Engineer: The target is a DJ-1/PfpI domain-containing protein from Mycoplasmatota.

Target sequence: MKSVISEKNQAKEPRVVPSKRQIRIATIVATKSEDMELIVPTDLWRRAHFIVDLISIEKKNSVTLAHGTAIKCTQTIDKTNLKQYNAIFLPGGEGAMKFHLEPKLVEHLKMFNETQRYLMGICIAPLVFSKLDLLGKHKATCFPENQKELGANLDKSAKNVVVDGNFITAKAAGNVIEFALKVIEVLASKKEAETVAKKINYKKN

Starting minibinder: METLEQQLKRLAKALDKANDDIPDEGDFPPEKLKVYGKLVKEFKKIRKKYKKKYGSGKSALYYLYKIA

Predicted complex (target, then binder):
């Protein structure tokens, strides 16, 4: 009887976070969202066994990113129950300039803030949190050329990724792997972040 | 009375119930959001005490309604 190990081999089972409740991230996508800032965290968070849904703010699921990548989102925001997610992530790029104008997104960003769920952004996207006056006393970072726009909320340290309260923000696409791994560390664990980093052969100096 | 673990379990259940009271979309009632927010603050307080006493390990994951 002893079962054929190769077909049901436990050594080949995917890595599963032992929790009843998986971490669910809503990544918001617009035309001309930044390709690296969208795709890299999606890859790394899914390796950490997060559910990552790509939520289009366009009227359709097909979106062309800032540098030409065509993607198909999970669903449009109009058809999405955002309340089911633990975090909202805003990638940067020209596409991020529209986020503060999307009524359903704005209402949920405010609700996530009041319920202390994670609000995450990279590049110019953290400016959305500032424009909506969500940061309170929390520190953040953003694209270096735009940091003045954060005013008193600017973290003045050399950090590329800032975690403060329910906000996780990062400077730019060149910092996206560090950002994605920090999110895994904060939302899951340092050990899980280290495991993912090793799997992709990432070394930070 | 209650252990820190019992308090975290009770607060996690209360958070789940408070989340169900918030509509899925639209104008979110401020009173429901405030109830949720107060439960979050209490949960964080107890979670911090738990981590200080026992470390960040064993029970942390099943209290995971991921809040900052």
């Amino acid at each position: 009887m002893k079962s054929v190990i190769s077909e049901k081999n436990q050594a080949k089972e995917p890595r599963v976070v032992p929790s009843k409740r998986q971490i669910r991230i809503a990544t918001i996508v617009a035309t001309k969202s930044e390709d690296m800032e969208l795709i890299v965290p999606t890859d790394l968070w899914r390796r950490a066994h997060f559910i990552v849904d790509l939520i289009s703010i366009e009227k359709k699921n097909s979106v062309t990113l800032a540098h030409g990548t065509a993607i198909k989102c999970t669903q449009t925001i109009d058809k999405t129950n955002l309340k089911q997610y633990n975090a909202i992530f805003l990638p940067g790029g020209e596409g991020a300039m529209k986020f503060h104008l999307e009524p359903k997104l704005v209402e949920h960003l405010k609700m996530f803030n009041e319920t202390q769920r994670y609000l995450m952004g990279i590049c110019i996207a953290p400016l959305v949190f500032s424009k909506l006056d969500l940061l309170g006393k929390h520190k953040a970072t953003c694209f270096p050329e735009n940091q003045k726009e954060l005013g008193a909320n600017l973290d003045k340290s050399a950090k590329n990724v800032v975690v403060d309260g329910n906000f996780i923000t990062a400077k730019a696409a060149g910092n996206v792997i560090e950002f994605a791994l920090k999110v895994i560390e904060v939302l899951a664990s340092k050990k899980e972040a280290e495991t993912v980093a090793k799997k992709i052969n990432y070394k930070k100096n | 009375m209650e252990t820190l673990e019992q308090q975290l379990k009770r607060l996690a259940k209360a958070l789940d119930k408070a989340n169900d009271d918030i509509p899925d979309e639209g104008d979110f009632p401020p009173e429901k959001l405030k109830v949720y927010g107060k439960l979050v603050k209490e949960f964080k307080k107890i979670r911090k005490k738990y981590k200080k006493k026992y470390g960040s390990g064993k029970s942390a994951l099943y209290y995971l309604y991921k809040i900052a």

Analyst: Every structure and every effect on binding here is a computational prediction, not a measurement.

Engineer: The first candidate is S56->V, at a binder loop serine with no stable contact to the target. What's the likely effect?

Analyst: Likely a large loss in binding, and no reliable pose emerges. The contacts don't explain it, though a branched side chain might restrict the loop's shape. We keep the starting design.

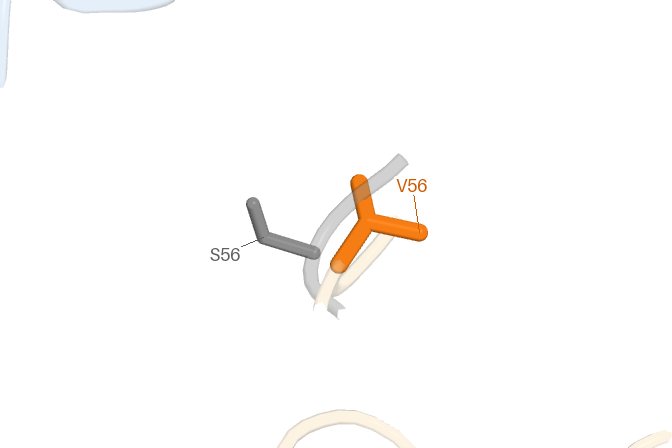
S56->V laid onto the earlier pose, with the old side chain gray, the new one orange, and no target residue (blue in these close-ups) near enough to draw. Only one of the repeated predictions is pictured each time, with dashes for its possible hydrogen bonds; the text counts only contacts that most of the models share.

Engineer: N19, in the binder's first helix, hydrogen-bonds to target R117, rests against K83 and makes a backbone hydrogen bond there. Does N19->Q weaken binding?

Analyst: Yes, it's predicted to be weaker, with an uncertain pose. Glutamine keeps the amide but holds it one carbon farther out, which may spoil the fit to R117. N19 stays.

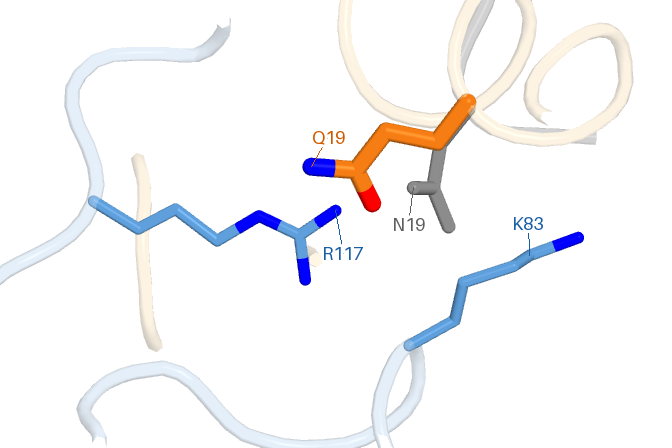
N19->Q with target K83 and R117.

Engineer: L33, in the second helix, lies against target E114. Does the L33->Y variant hold on more tightly?

Analyst: Seemingly not; its predicted grip loosens sharply, and the binder can't be placed with confidence. A rigid aromatic ring may be too bulky where leucine fits, so we leave L33.

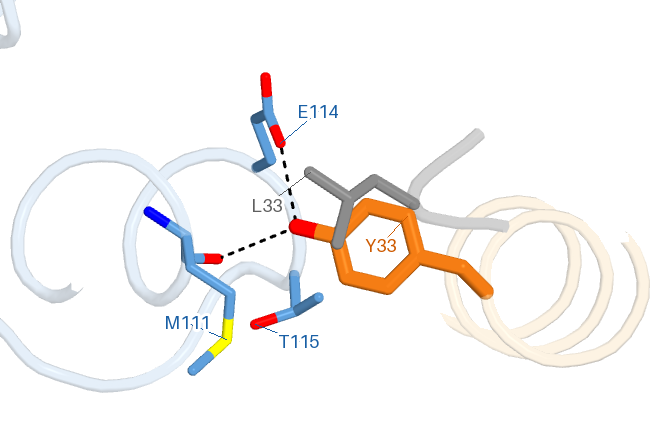
L33->Y with target M111, E114 and T115.

Engineer: One turn along, binder Y36 sits against target T115. Does the Y36->S variant still hold on as well as before?

Analyst: No, it's expected to hold on far less well, with no dependable pose. Serine keeps a hydroxyl but drops the ring, which probably supplies the packing against T115. The starting design is still the current lead.

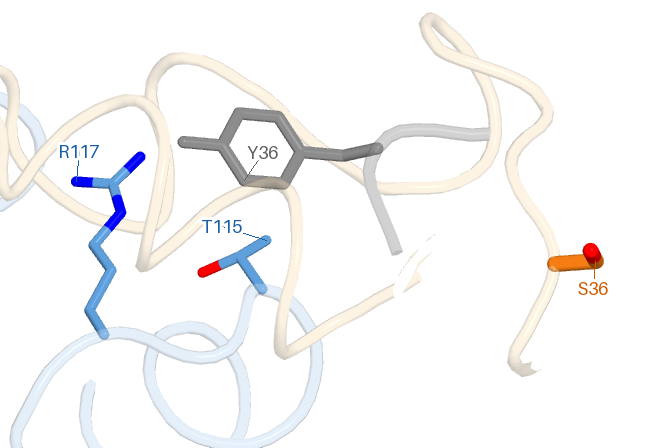
Y36->S laid onto the earlier pose, with target T115 and R117.

Engineer: R47, also in the second helix, has no lasting contact with the target. Does R47->F cost us anything?

Analyst: No, it gains predicted binding and becomes the current lead. F47 makes no lasting contact either, but the pose shifts. Binder Y50 now touches and hydrogen-bonds to target E13, and binder L61 meets target Y118, while binder A68 lets go of Q116, Y118 and N166. The benefit looks indirect, perhaps from phenylalanine changing how the binder's helices pack together.

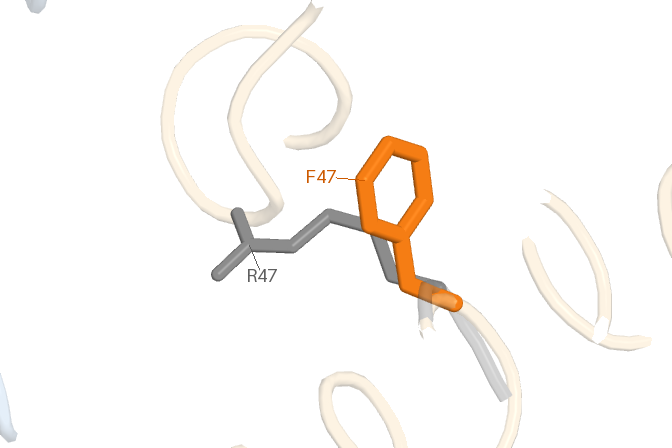
R47->F with the old binder laid onto the new pose and no target residue near enough to draw.

Engineer: P23, in the loop after the binder's first helix, only grazes target K83. Gain, loss or no change from P23->V?

Analyst: A large predicted loss, with no trustworthy pose. So light a contact hardly accounts for that. Proline's constrained backbone may position its binder neighbours I22 and D24, which both engage K83. We keep P23.

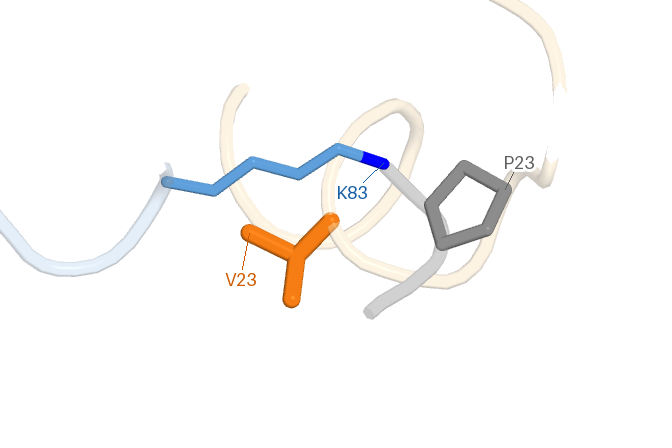
P23->V with target K83.

Engineer: Binder I22 itself leans on target K83 and hydrogen-bonds to it through the backbone. What's the likely effect of I22->Q?

Analyst: Likely a large loss in binding, and the pose becomes uncertain. Glutamine could make the same backbone bond, so the likelier problem is giving up a compact hydrophobic side chain beside the lysine's carbon stem. I22 stays.

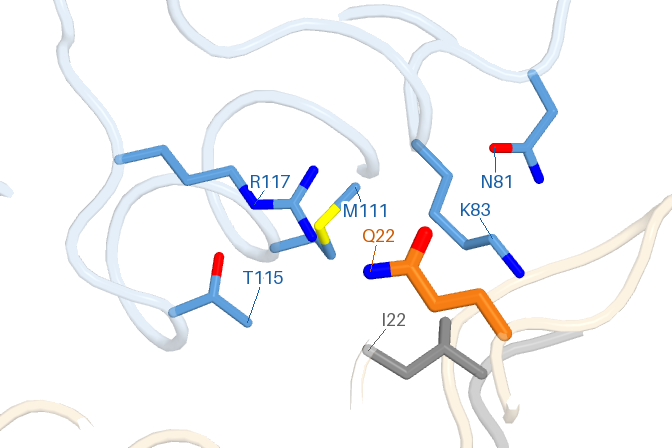
I22->Q laid onto the earlier pose, with target N81, K83, M111, T115 and R117.

Engineer: In the current lead, E5 in the first helix touches target P14. Does E5->K make the binder weaker?

Analyst: Yes, much weaker in the prediction, so we drop it. K5 only brushes P14, and the pose moves. Binder K41 reaches target Q116, and binder S59 bonds to the backbone of L187 and A188. However, binder N19 stops packing against K83, and the hydrogen bonds from binder K44 to Q116 and Y50 to E13 disappear. A positive charge may be unwelcome so near the target's R15.

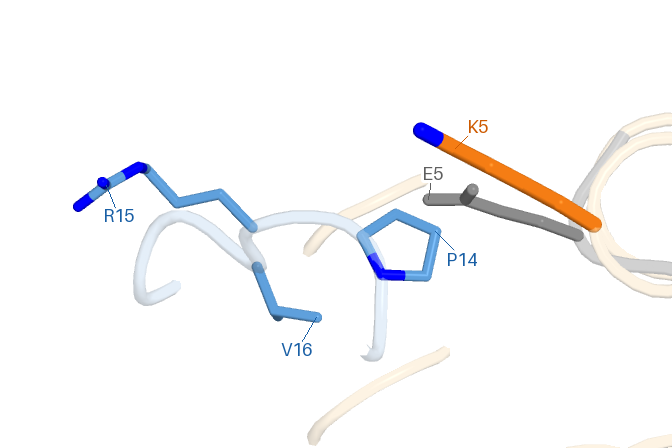
E5->K with target P14, R15 and V16.

Engineer: Y54, in the second helix, lies along target A11, K12, E13 and P14. Does the Y54->R variant hold on more tightly?

Analyst: Seemingly not; the modelled grip is far looser, and no convincing pose remains. Arginine could in principle pair with E13, but it also brings positive charge toward K12 and removes a broad ring that probably suits this stretch. We keep Y54.

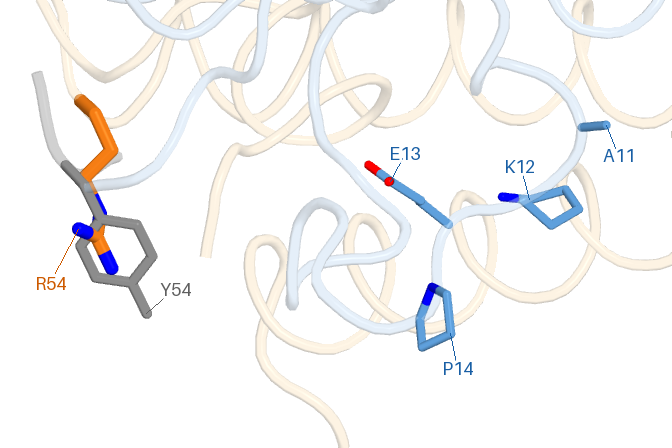
Y54->R with target A11, K12, E13 and P14.

Engineer: Binder S56 now just brushes target E13. Does the S56->G variant still hold on as well?

Analyst: No, it's predicted to hold on far less well, without a reliable pose. That faint contact explains little. Glycine adds flexibility and valine restricts it, so this loop may be sensitive in both directions in the designs so far. The current lead stands.

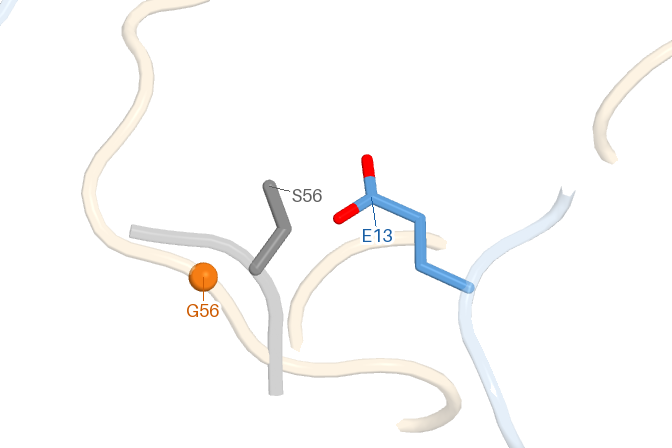
S56->G laid onto the earlier pose, with target E13.

Engineer: L61, in the third helix, rests on target Y118. Does L61->M cost us anything?

Analyst: Yes, predicted binding falls, so L61 stays. Methionine keeps Y118 and also reaches target L187, but binder Y65 loses its own contact with Y118. The longer, more flexible chain may gain reach at the expense of neighbouring packing.

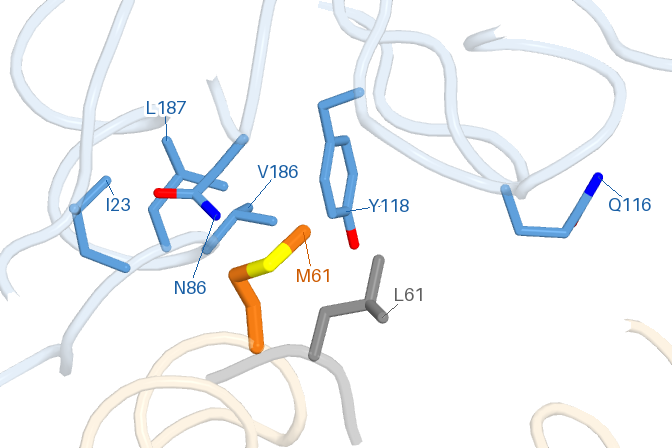
L61->M with target I23, N86, Q116, Y118, V186 and L187.

Engineer: Next door, binder Y62 lies against target A188 and S189. Gain, loss or no change from Y62->W?

Analyst: A predicted gain, and the current lead now carries R47->F and Y62->W. Tryptophan touches only A188, but binder S59 gains hydrogen bonds to the backbone of L187 and A188, and binder L33 reaches T115. Binder K44 loses its bond to Q116, and binder Y65 leaves target I23 and Y118. The larger ring may seat this region better, although E5->K produced those S59 bonds too, so they aren't sufficient alone.

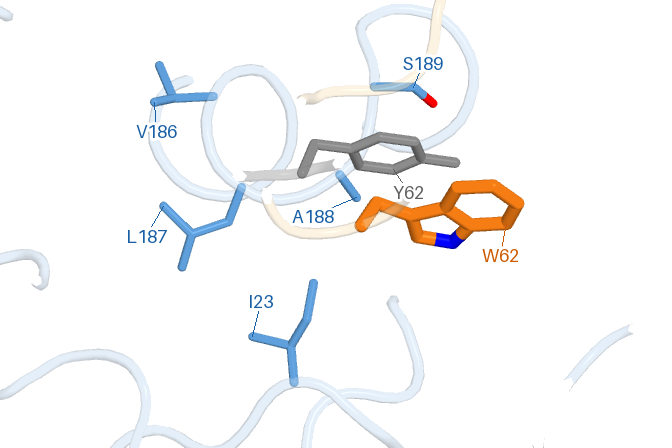
Y62->W with target I23, V186, L187, A188 and S189.

Engineer: Binder loop residue S59 now hydrogen-bonds to the backbone of target V186, L187 and A188, and nestles against the latter two. What's the likely effect of S59->M?

Analyst: Likely a large loss in binding, with the pose left uncertain. A small hydroxyl can satisfy exposed backbone groups at a helix end. Methionine lacks that donor and probably crowds the site, so we keep serine.

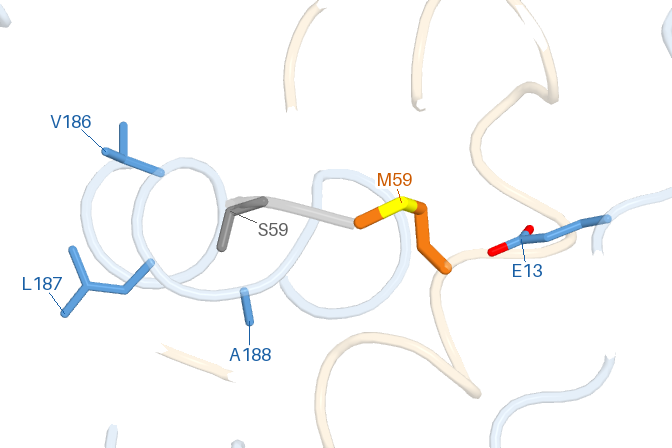
S59->M laid onto the earlier pose, with target E13, V186, L187 and A188.

Engineer: Y65, in the third helix, touches target R21, Q22 and N86, hydrogen-bonds to N86, and makes a backbone bond to S19. Does Y65->L weaken binding?

Analyst: No, predicted binding is about the same. Leucine keeps the S19 bond and moves onto target I23. Binder I22 gains M111 and F28 gains T115, while binder N19 loses its backbone bond to K83, D24 leaves N81, and E25 loses its salt bridge to K104. These changes may roughly cancel, and the current lead keeps Y65.

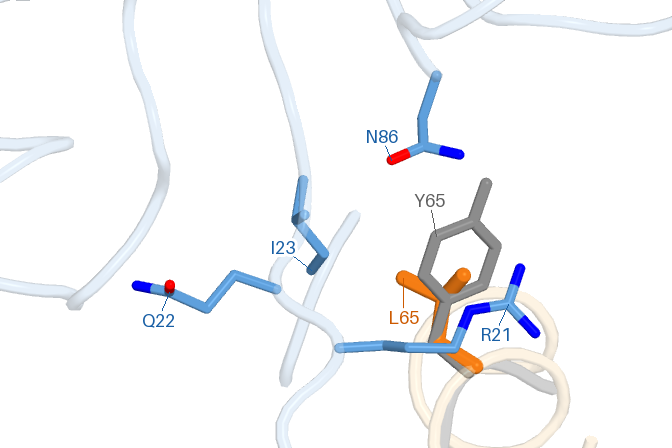
Y65->L with target R21, Q22, I23 and N86.

Engineer: F28, in the binder's first loop, sits against target E107, H108 and M111. Does the F28->M variant hold on more tightly?

Analyst: Seemingly not; its predicted grip loosens. M28 finds no stable contact. Binder K66 picks up target V16, P18 and S19, and binder D27 moves away from the like-charged E107, but the E25 salt bridge to K104 and the L61 contact with Y118 are lost. A flat ring probably covers this helix face better than a flexible chain. F28 stays.

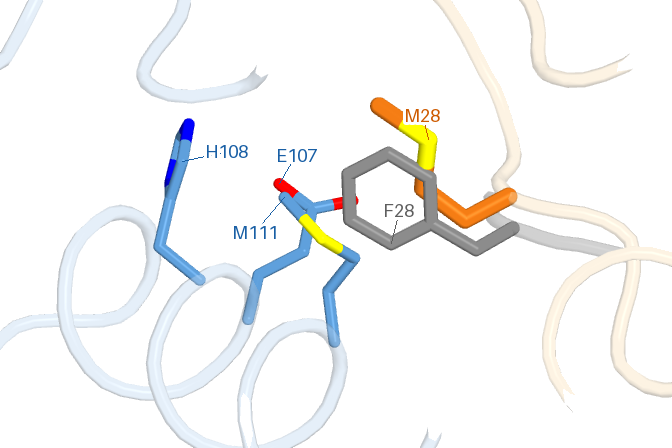
F28->M with target E107, H108 and M111.

Engineer: V40, in the second helix, touches target Q116. Does the V40->N variant still hold on as well?

Analyst: Yes, and it's expected to hold on even better, so it becomes the current lead. Asparagine keeps that contact and adds hydrogen bonds to the backbone of T115 and Q116, which valine's side chain cannot make and which probably help. The pose shifts: binder Y36 reaches R117, while K44 bonds to Q116's backbone and touches Y118. Binder D27 leaves E107, E5 leaves P14, and Y50 loses its bond to E13.

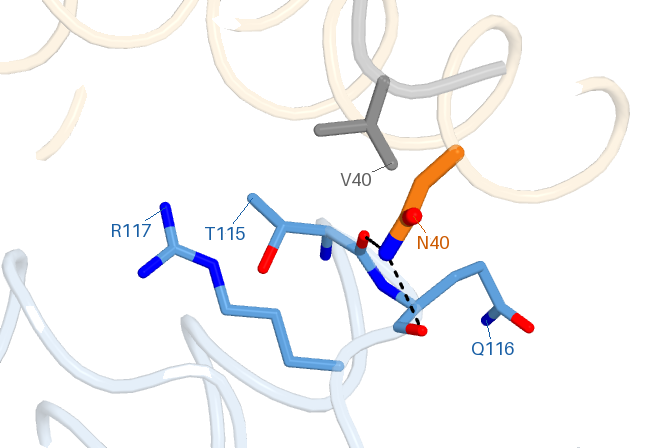
V40->N with target T115, Q116 and R117.

Engineer: In this pose, binder S56 makes a backbone hydrogen bond to target S189. Does S56->V cost us anything here?

Analyst: No cost; predicted binding roughly holds. V56 has no stable contact, and the pose shifts. Binder S59 engages L187 and D27 returns near E107, while N19, Y36 and K44 lose packing against K83, R117 and Y118 respectively. The same substitution was very damaging in the starting design, so this position's tolerance seems to depend on the rest of the binder. With no gain, S56 stays.

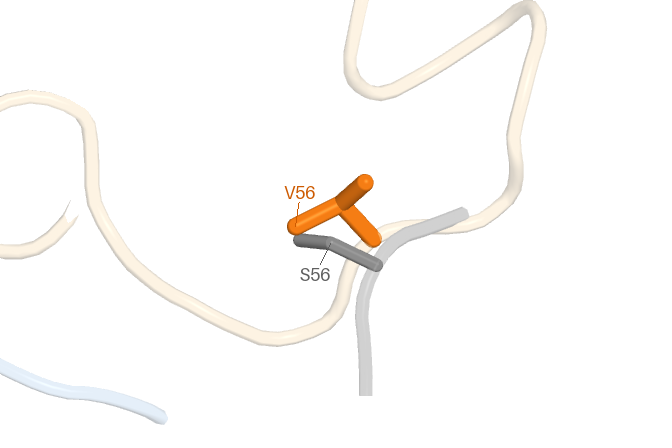
S56->V with the old binder laid onto the new pose and no target residue near enough to draw.

Engineer: Which design is best overall?

Analyst: The one combining R47->F, Y62->W and V40->N. Its predicted binding is far better than the starting design's, and its interface is modelled with confidence.

Final sequence: METLEQQLKRLAKALDKANDDIPDEGDFPPEKLKVYGKLNKEFKKIFKKYKKKYGSGKSALWYLYKIA

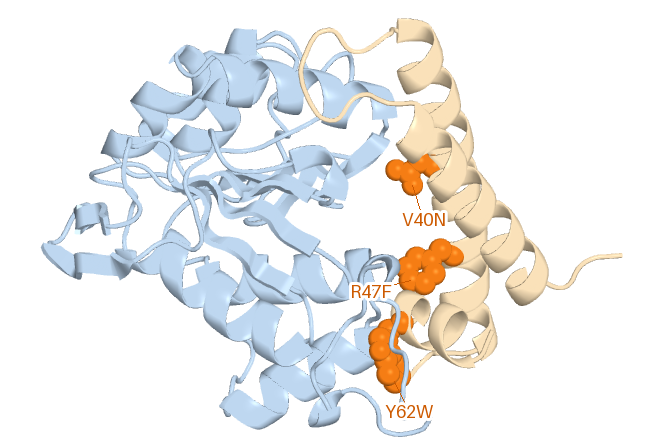
The whole final complex, with the target pale blue, the binder pale orange and the side chains that differ from the start as orange spheres.

Engineer: What does this target want from a binder?

Analyst: The predictions favor a mix of charge pairing, close packing and backbone hydrogen bonds. In the final model, acidic binder residues meet the target's basic ones: D16 pairs with K20 and R21, D24 with K83, and E25 with K104. Around target K83 and R117, the predictions favor a short amide at binder position 19 and a hydrophobic residue at 22, backed by proline at 23.

Along the target surface from E107 to R117, they favor rings at binder positions 28 and 36, leucine at 33, and asparagine at 40 to bond with exposed backbone. Binder K44 and K51 also reach target backbone, at Q116 and around E185 to A188, while L61 rests on target I23.

Phenylalanine at binder position 47 and tryptophan at 62 are favored although neither holds a steady contact in the final model, and position 65 accepts tyrosine or leucine. The predictions argue against positive charge at 5 or 54, glycine at 56, a bulky ring at 33, and longer side chains in place of N19, S59 or L61.